Client: A lone histidine sits among the aromatic side chains of the site I want to bind, on a Sigma-70 region 4 family protein from Clostridium.

The target sequence is: MNNNLYELLRKGKNRDSKCILEIINKFNPLIRKYSNLLSYDDAEQDLIVSLIEIVYKLPLSTISNKSPDKYIVSYIHFSLKNKYIYLSKKQSLLLKQNDELNLTICEDPIMPYDLYNSIFIKDLLSQVTELQKNILILKFIQNYSETEISNILDISRQSVNRAKNRALVTLRRYLSA

My starting design, a 68-residue minibinder with two helices, is: LKRLRRAIEFFKDLMTSYYKEPMSIVENNPDDDEDARAAAEEADIRGAFAFNKYLLLRAAYAAGGGNQ

The predicted pose of the binder on its target:
Amino acid sequence: MNNNLYELLRKGKNRDSKCILEIINKFNPLIRKYSNLLSYDDAEQDLIVSLIEIVYKLPLSTISNKSPDKYIVSYIHFSLKNKYIYLSKKQSLLLKQNDELNLTICEDPIMPYDLYNSIFIKDLLSQVTELQKNILILKFIQNYSETEISNILDISRQSVNRAKNRALVTLRRYLSA
Amino acid sequence: LKRLRRAIEFFKDLMTSYYKEPMSIVENNPDDDEDARAAAEEADIRGAFAFNKYLLLRAAYAAGGGNQ
């Protein structure tokens, strides 16, 4: 299992359907957990499709040489959790047809020992405009889609995408000095 | 890019510190004591935030990095 997970992923990314099915089976308990938490009929199928997409998108170049299996499991685990959050929000939004989306920026549930990473992120976000900061928080921290962000901020989806990309370039430059 | 790569590695290491085996996820189950379950859920939430920060930094790394 440990040494084979990298090879299973590599072969699955190369369209080996047997390897894809093996990955789905390994993550089936997590798929069932999130499927049970969602309230709609096709939830399990949506999560399986999402898992397949995660496998195709996982960049092999980012896999840790130190603990490759731990990284792969963590990446897939948290990617699938984010897909669950997205599906849950989408389902909740459909039930709240007339509700106004609040611009509620959920703060990190900060513990004292997380202070360093909070200061670091606040420093990064101080390098971009307030609009760009809000877009990065909504997109990456709170898992809203660009379409949802465009509705929250009352700007076009194209404007969200351009502002996001410009913000990311600013962060890259800041951290490249 | 040194600071960016260091930050990416920091959050990459942090997110794997909350790592769970896929087979054990459903079996982190309610027949354990309630305090252990609450601690596991808090760790999972923290891991998710670390992962999202990792994704942000990876996106910044890729930004403006179009072909030469």
């Amino acid at each position: 299992m440990n040494n084979n997970l990298y090879e299973l992923l590599r072969k699955g990314k190369n369209r080996d359907s047997k390897c894809i099915l093996e990955i789905i089976n390994k993550f089936n308990p997590l798929i069932r957990k999130y499927s049970n938490l969602l309230s709609y009929d096709d939830a399990e199928q949506d999560l399986i499709v999402s898992l397949i997409e995660i496998v195709y998108k996982l960049p092999l170049s980012t896999i840790s040489n130190k603990s490759p299996d731990k990284y792969i499991v963590s990446y897939i685990h948290f990617s699938l959790k984010n897909k669950y959050i997205y599906l849950s929000k989408k389902q909740s939004l459909l039930l709240k047809q007339n509700d106004e989306l609040n611009l509620t920026i959920c703060e990190d549930p900060i513990m004292p020992y997380d202070l360093y990473n909070s200061i670091f992120i606040k420093d990064l976000l101080s390098q971009v405009t307030e609009l760009q900061k809000n877009i990065l928080i909504l997109k990456f921290i709170q898992n809203y889609s660009e379409t949802e962000i465009s509705n929250i901020l009352d700007i076009s989806r194209q404007s969200v995408n351009r502002a996001k990309n410009r913000a990311l370039v600013t962060l890259r430059r800041y951290l490249s000095a | 890019l040194k600071r960016l790569r260091r930050a990416i590695e920091f959050f990459k290491d942090l997110m794997t510190s909350y790592y769970k085996e896929p087979m054990s996820i459903v079996e982190n189950n309610p027949d354990d004591d309630e305090d252990a379950r609450a601690a596991a859920e808090e760790a999972d939430i923290r891991g998710a935030f670390a992962f999202n920060k990792y994704l942000l930094l990876r996106a910044a790394y890729a930004a403006g990095g179009g072909n030469q």

Consultant: Every structure and binding outcome we discuss comes from computation, and none from measurement. That histidine is target His77, which hydrogen-bonds to binder Asp44. Both binder helices lie against the aromatic surface around it, including target Tyr71 and Tyr75, and the interface extends to target Phe120, Phe140 and Arg172.

Client: What does L1F+A62I do?

Consultant: It is predicted to be neutral. At the binder's N-terminus, Phe1 rests on target Arg172 as leucine does, and also reaches Ser176. In helix 2, Ile62 only grazes Arg172, like the alanine it replaces. The extra bulk seems to add little, so the starting design stays.

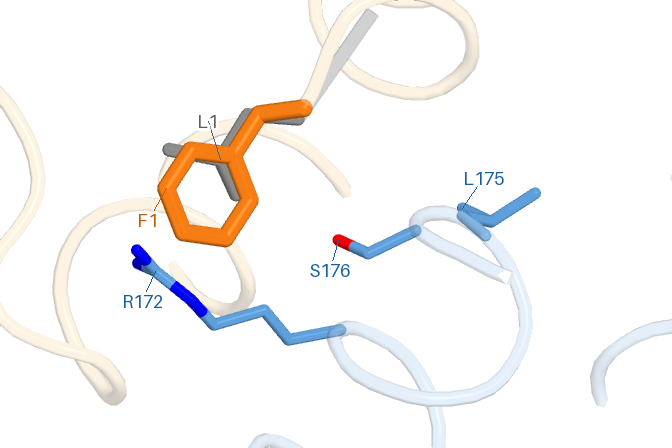
L1F near target Arg172, Leu175 and Ser176, with the old side chain gray, the new one orange and target residues blue. Dashes in these pictures mark polar contacts in a single prediction; the text goes by what most predictions agree on, which may be fewer bonds.

Client: And F49N+Y54E, both in helix 2?

Consultant: This variant is predicted to impair binding severely. In the starting design, binder Phe49 lies against target Asp108, Pro109 and Ile141, while binder Tyr54 contacts target Tyr71 and Tyr75 and hydrogen-bonds to the former. The variant has no reliable pose. Trading rings for polar or charged groups probably costs hydrophobic packing, but neither mutation can be singled out.

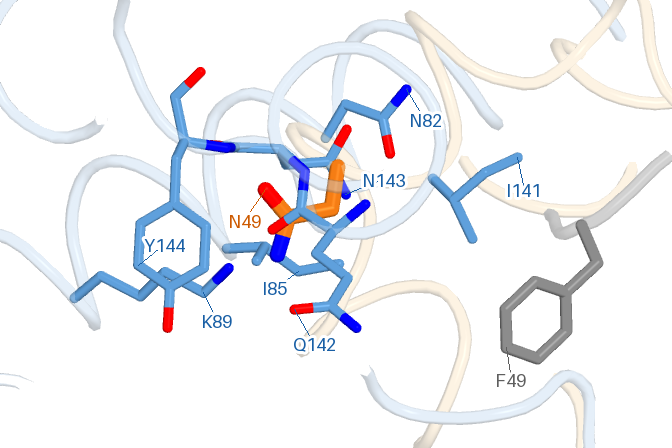
F49N, with the variant laid onto the earlier design's pose, near target Asn82, Ile85, Ile141 and Tyr144.

Client: What about Y54W alone?

Consultant: Affinity is expected to stay about the same, and tyrosine is retained. Binder Trp54 loses the hydrogen bond to target Tyr71 but still packs against Tyr71 and Tyr75, and adds Thr62. I infer that aromatic packing matters more here than the hydroxyl.

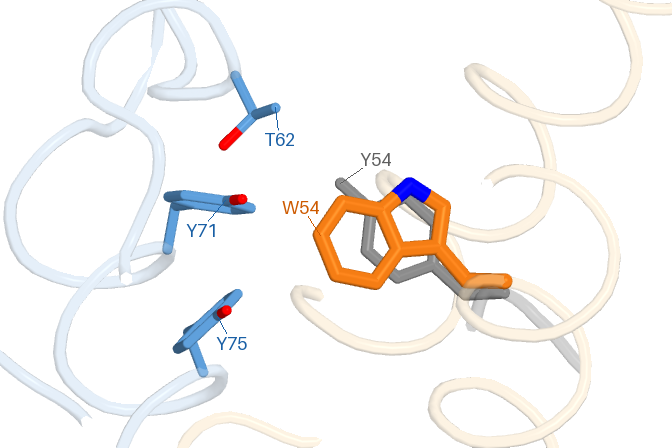
Y54W beside target Thr62, Tyr71 and Tyr75.

Client: How does L4W+A60L fare?

Consultant: It is strongly disfavored by the calculation. Binder Leu4, in helix 1, sits against target Arg172 and Leu175, and binder Ala60, in helix 2, just brushes target Leu168, Leu171 and Arg172. The variant cannot be placed with confidence. Both mutations add bulk facing the same target helix, so crowding by either is plausible.

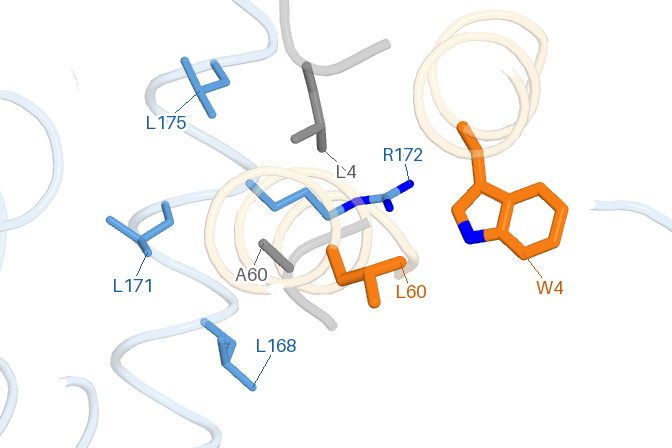
L4W+A60L, with the variant overlaid on the earlier design's pose, near target Leu168, Leu171, Arg172 and Leu175.

Client: What happens with E41Q?

Consultant: The calculation shows no real preference, so glutamate stays. Neither side chain at this helix 2 position makes a lasting contact with the target, which may be why removing the charge matters little.

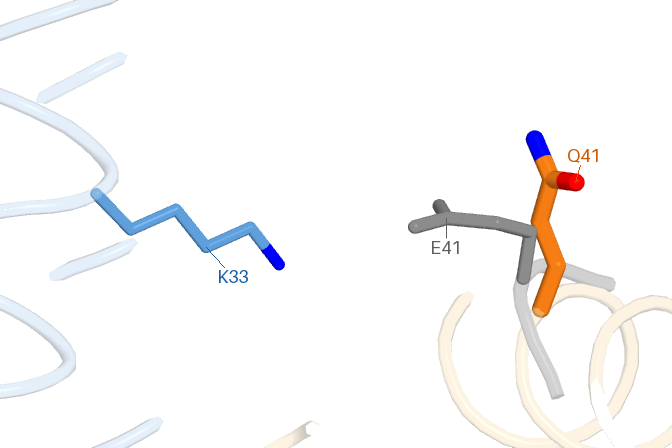
E41Q with target Lys33.

Client: And K20E+K53I?

Consultant: The pair is predicted to strengthen binding, and becomes the best design so far. In helix 1, binder Lys20 has no stable partner, whereas Glu20 forms a salt bridge with target Lys70. In helix 2, Ile53 gives up the lysine's salt bridge to target Asp108, keeps the contact with Ile121 and adds Ile141. Nearby, binder Ile45 gains target Ile110 and Pro112, while binder Arg46 exchanges target Met111 for Leu115.

An acid facing a lysine and a hydrophobic side chain between isoleucines both make chemical sense, but their contributions cannot be separated.

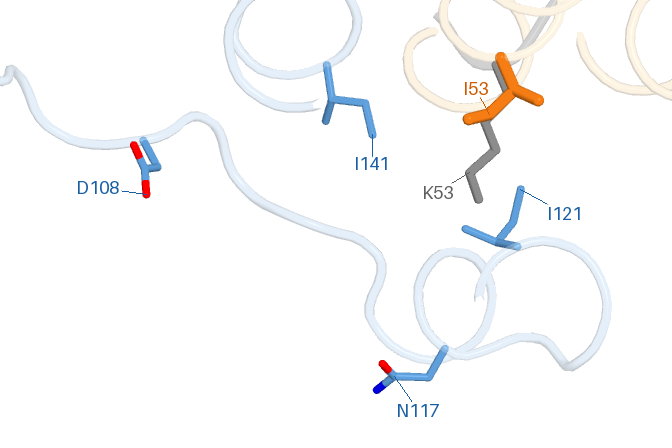
K53I among target Asp108, Asn117, Ile121 and Ile141.

Client: What does P22Y do on that background?

Consultant: It is expected to enhance affinity, and joins K20E+K53I in the best design so far. Binder Pro22, in helix 1, makes no persistent contact, but Tyr22 lies against target His77. Binder Thr16 also gains a hydrogen bond to target Ser74. The benefit may come from ring packing on the histidine, from relieving the helix of a proline, or from both.

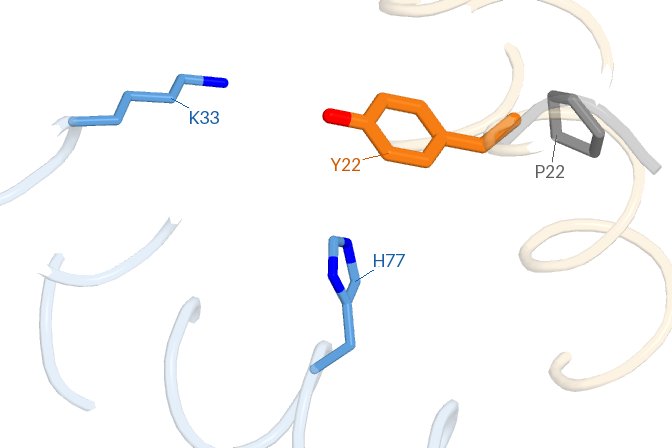
P22Y with target Lys33 and His77.

Client: How about F49V?

Consultant: This mutation is predicted to be neutral and is not kept. Binder Phe49 now covers target Pro112, Leu115, Tyr116 and Ile141, of which valine reaches only Pro112 and Leu115. A smaller hydrophobic group may suffice, although a new salt bridge from binder Glu41 to target Lys81 could be compensating.

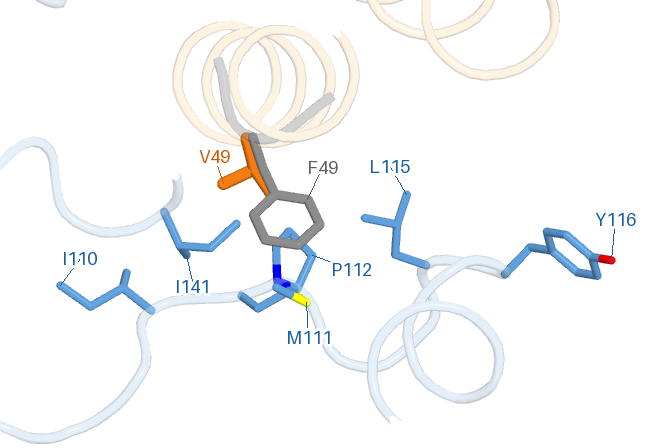
F49V near target Pro112, Leu115, Tyr116 and Ile141.

Client: And F49V+A60E?

Consultant: That combination is predicted to weaken binding. Binder Val49 still finds hydrophobic partners in target Met111, Leu115 and Ile141. However, binder Ala60 rests on target Arg172 in the best design so far, whereas Glu60 only skims it and Leu168. Binder Leu1 and Leu4 lose Arg172 too. Since F49V alone changes little, A60E is the likelier cause: glutamate may be too large here, despite the nearby positive charge.

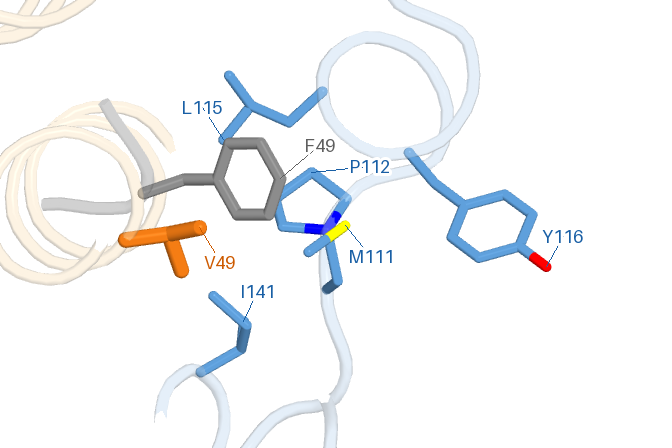
F49V near target Met111, Leu115, Tyr116 and Ile141.

Client: What is the result for I45L?

Consultant: Predicted binding is essentially unchanged, so isoleucine remains. In helix 2, Leu45 keeps target Ile110 and Pro112 and adds Met111, while binder Glu41 pairs with target Lys33. Either aliphatic shape appears to suit this target loop.

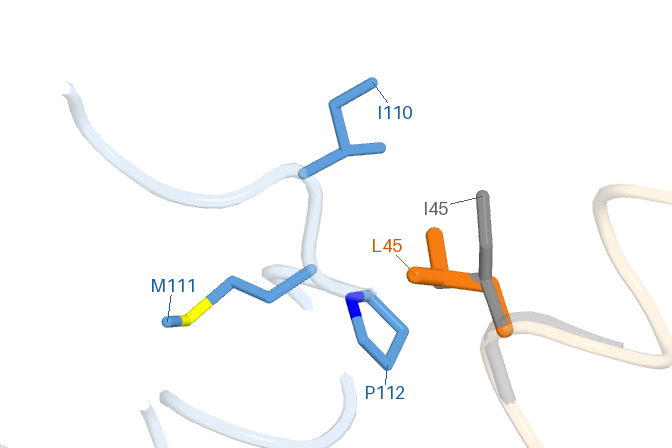
I45L beside target Ile110, Met111 and Pro112.

Client: And for L1A?

Consultant: It is neither favored nor disfavored by the calculation, and leucine stays. Binder Ala1 loses the contact with target Arg172, and the hydrogen bond from binder Thr16 to target Ser74 disappears. Both interactions therefore look dispensable.

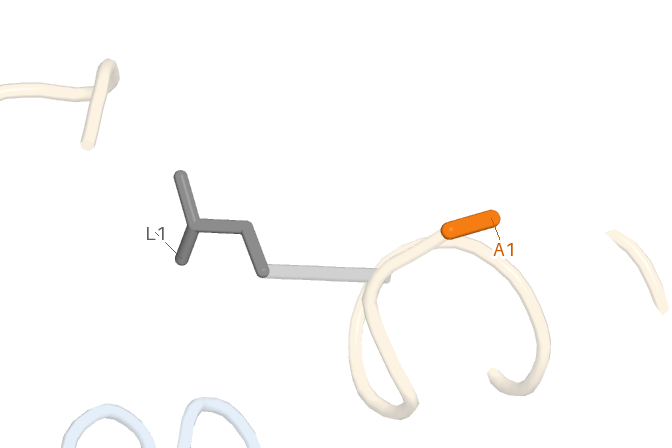
L1A, with the old binder laid onto the new pose and no target residue close enough to draw.

Client: What about A63W+Q68D?

Consultant: No appreciable change in affinity is expected, and neither mutation is adopted. Late in helix 2, Trp63 keeps the alanine's contact with target Val169 and trades Leu168 for Asn165, apparently an even exchange. The binder's C-terminal residue has no steady partner as glutamine or aspartate.

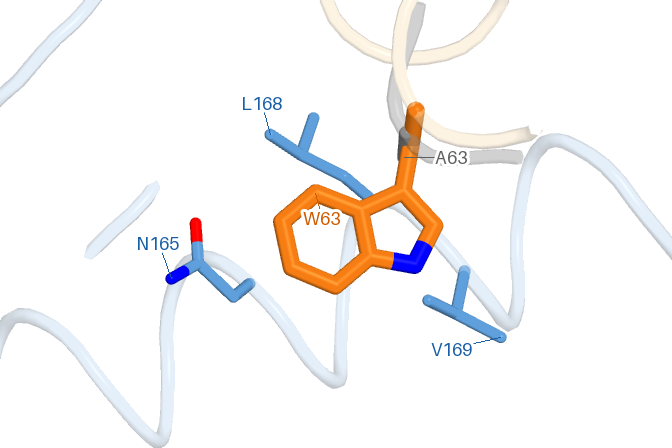
A63W near target Asn165, Leu168 and Val169.

Client: How does R58M+A59S, in helix 2, compare?

Consultant: It is predicted to be neutral, leaving the best design so far in place. Binder Arg58 leans on target Thr62, which methionine hardly reaches. Binder Ser59 meets target Phe140 and Leu168 just as alanine does, perhaps because it is also small. Binder Leu56 loses target Leu136 without evident cost.

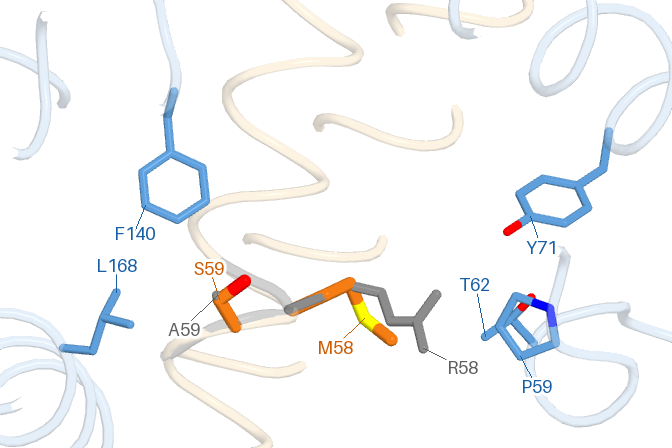
R58M+A59S with target Thr62, Tyr71, Phe140 and Leu168.

Client: And L1S+Y19I?

Consultant: Modelled affinity holds about level, and the pair is not carried forward. Binder Ser1 leaves target Arg172 and only brushes Ser176. In helix 1, Ile19 retains the tyrosine's contacts with target Ser74, His77 and Phe78 but loses Val73. This patch seems to accept an aliphatic side chain in place of a ring.

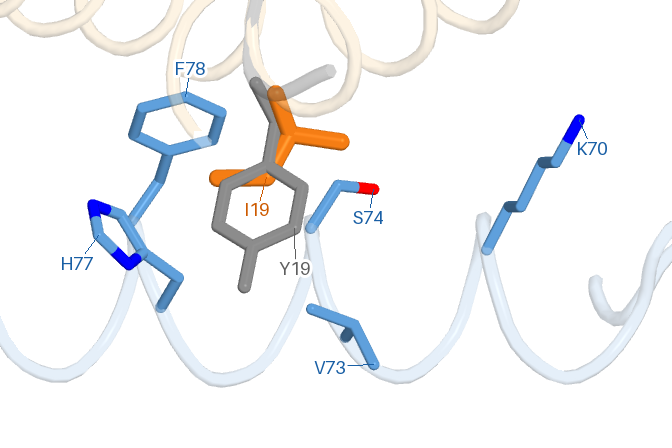
Y19I beside target Val73, Ser74, His77 and Phe78.

Client: What does F11I+N52M do?

Consultant: It is expected to reduce affinity. In helix 1, binder Phe11 packs against target Phe120, a contact isoleucine fails to hold. In helix 2, binder Asn52 hydrogen-bonds to target Asn82 and the backbone of Phe140, whereas methionine touches Asn82 and Ile141 without those bonds. Binder Met15 also shifts from target Ser74 and Tyr75 to Phe78. Losing the aromatic contact, the polar bonds or both could explain the result.

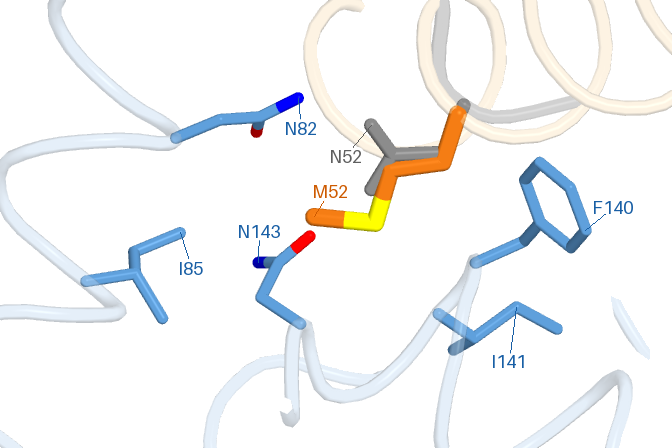
N52M among target Asn82, Ile85, Phe140 and Ile141.

Client: How about A59D?

Consultant: The predicted effect is neutral, so alanine is retained. Binder Asp59 still meets target Phe140 and Leu168, while binder Leu56 loses target Leu136 and binder Ala60 loses target Arg172. The contacts do not explain why a charge is tolerated beside these hydrophobic residues.

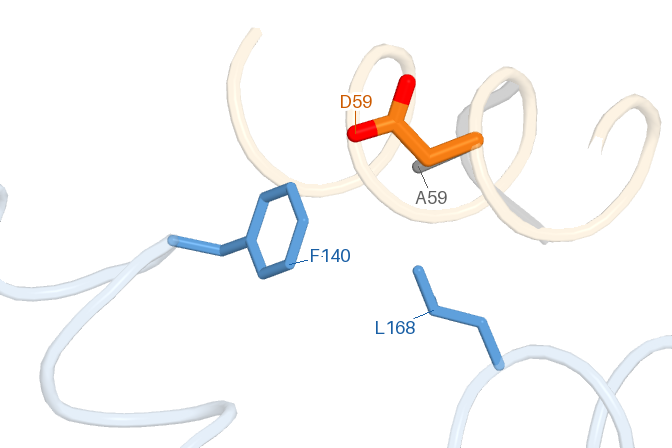
A59D beside target Phe140 and Leu168.

Client: Which design comes out best overall?

Consultant: The one carrying K20E+P22Y+K53I. It is strongly favored over the start by the calculation, and its interface is modelled with confidence.

Its sequence is: LKRLRRAIEFFKDLMTSYYEEYMSIVENNPDDDEDARAAAEEADIRGAFAFNIYLLLRAAYAAGGGNQ

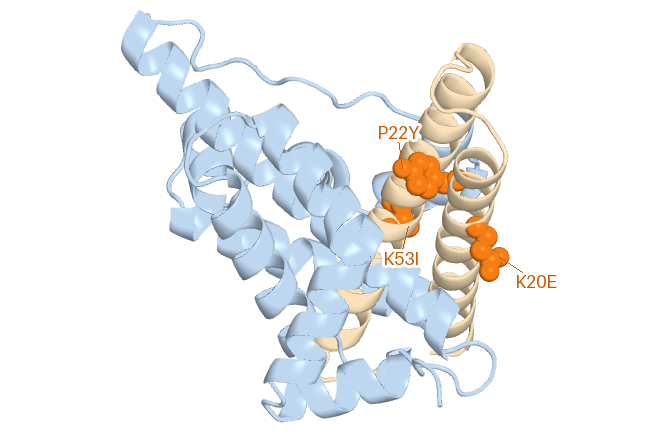
The whole final complex, with the target pale blue, the binder pale orange and the side chains that differ from the start as orange spheres.

Client: So what does this target want from a binder?

Consultant: The predictions favor broad hydrophobic packing with well-placed polar partners. They favor tyrosine at binder position 22 against target His77 and, as a pair, glutamate at 20 facing target Lys70 and isoleucine at 53 between target Ile121 and Ile141.

They also support an aromatic ring at binder position 54 against target Tyr71 and Tyr75, and hydrophobic side chains at binder positions 19, 45 and 49, with some freedom of shape. Binder Leu4, Phe11, the hydrogen-bonding Asn52 and a small Ala60 look worth keeping, though that evidence comes from paired mutations. Binder positions 1, 41, 58, 59, 62, 63 and 68 tolerate the replacements tried.

The changes to avoid, by these predictions, are making positions 49 and 54 polar together, enlarging 4 and 60 together, putting glutamate at 60, and giving up the ring at 11 along with the hydrogen bonds at 52.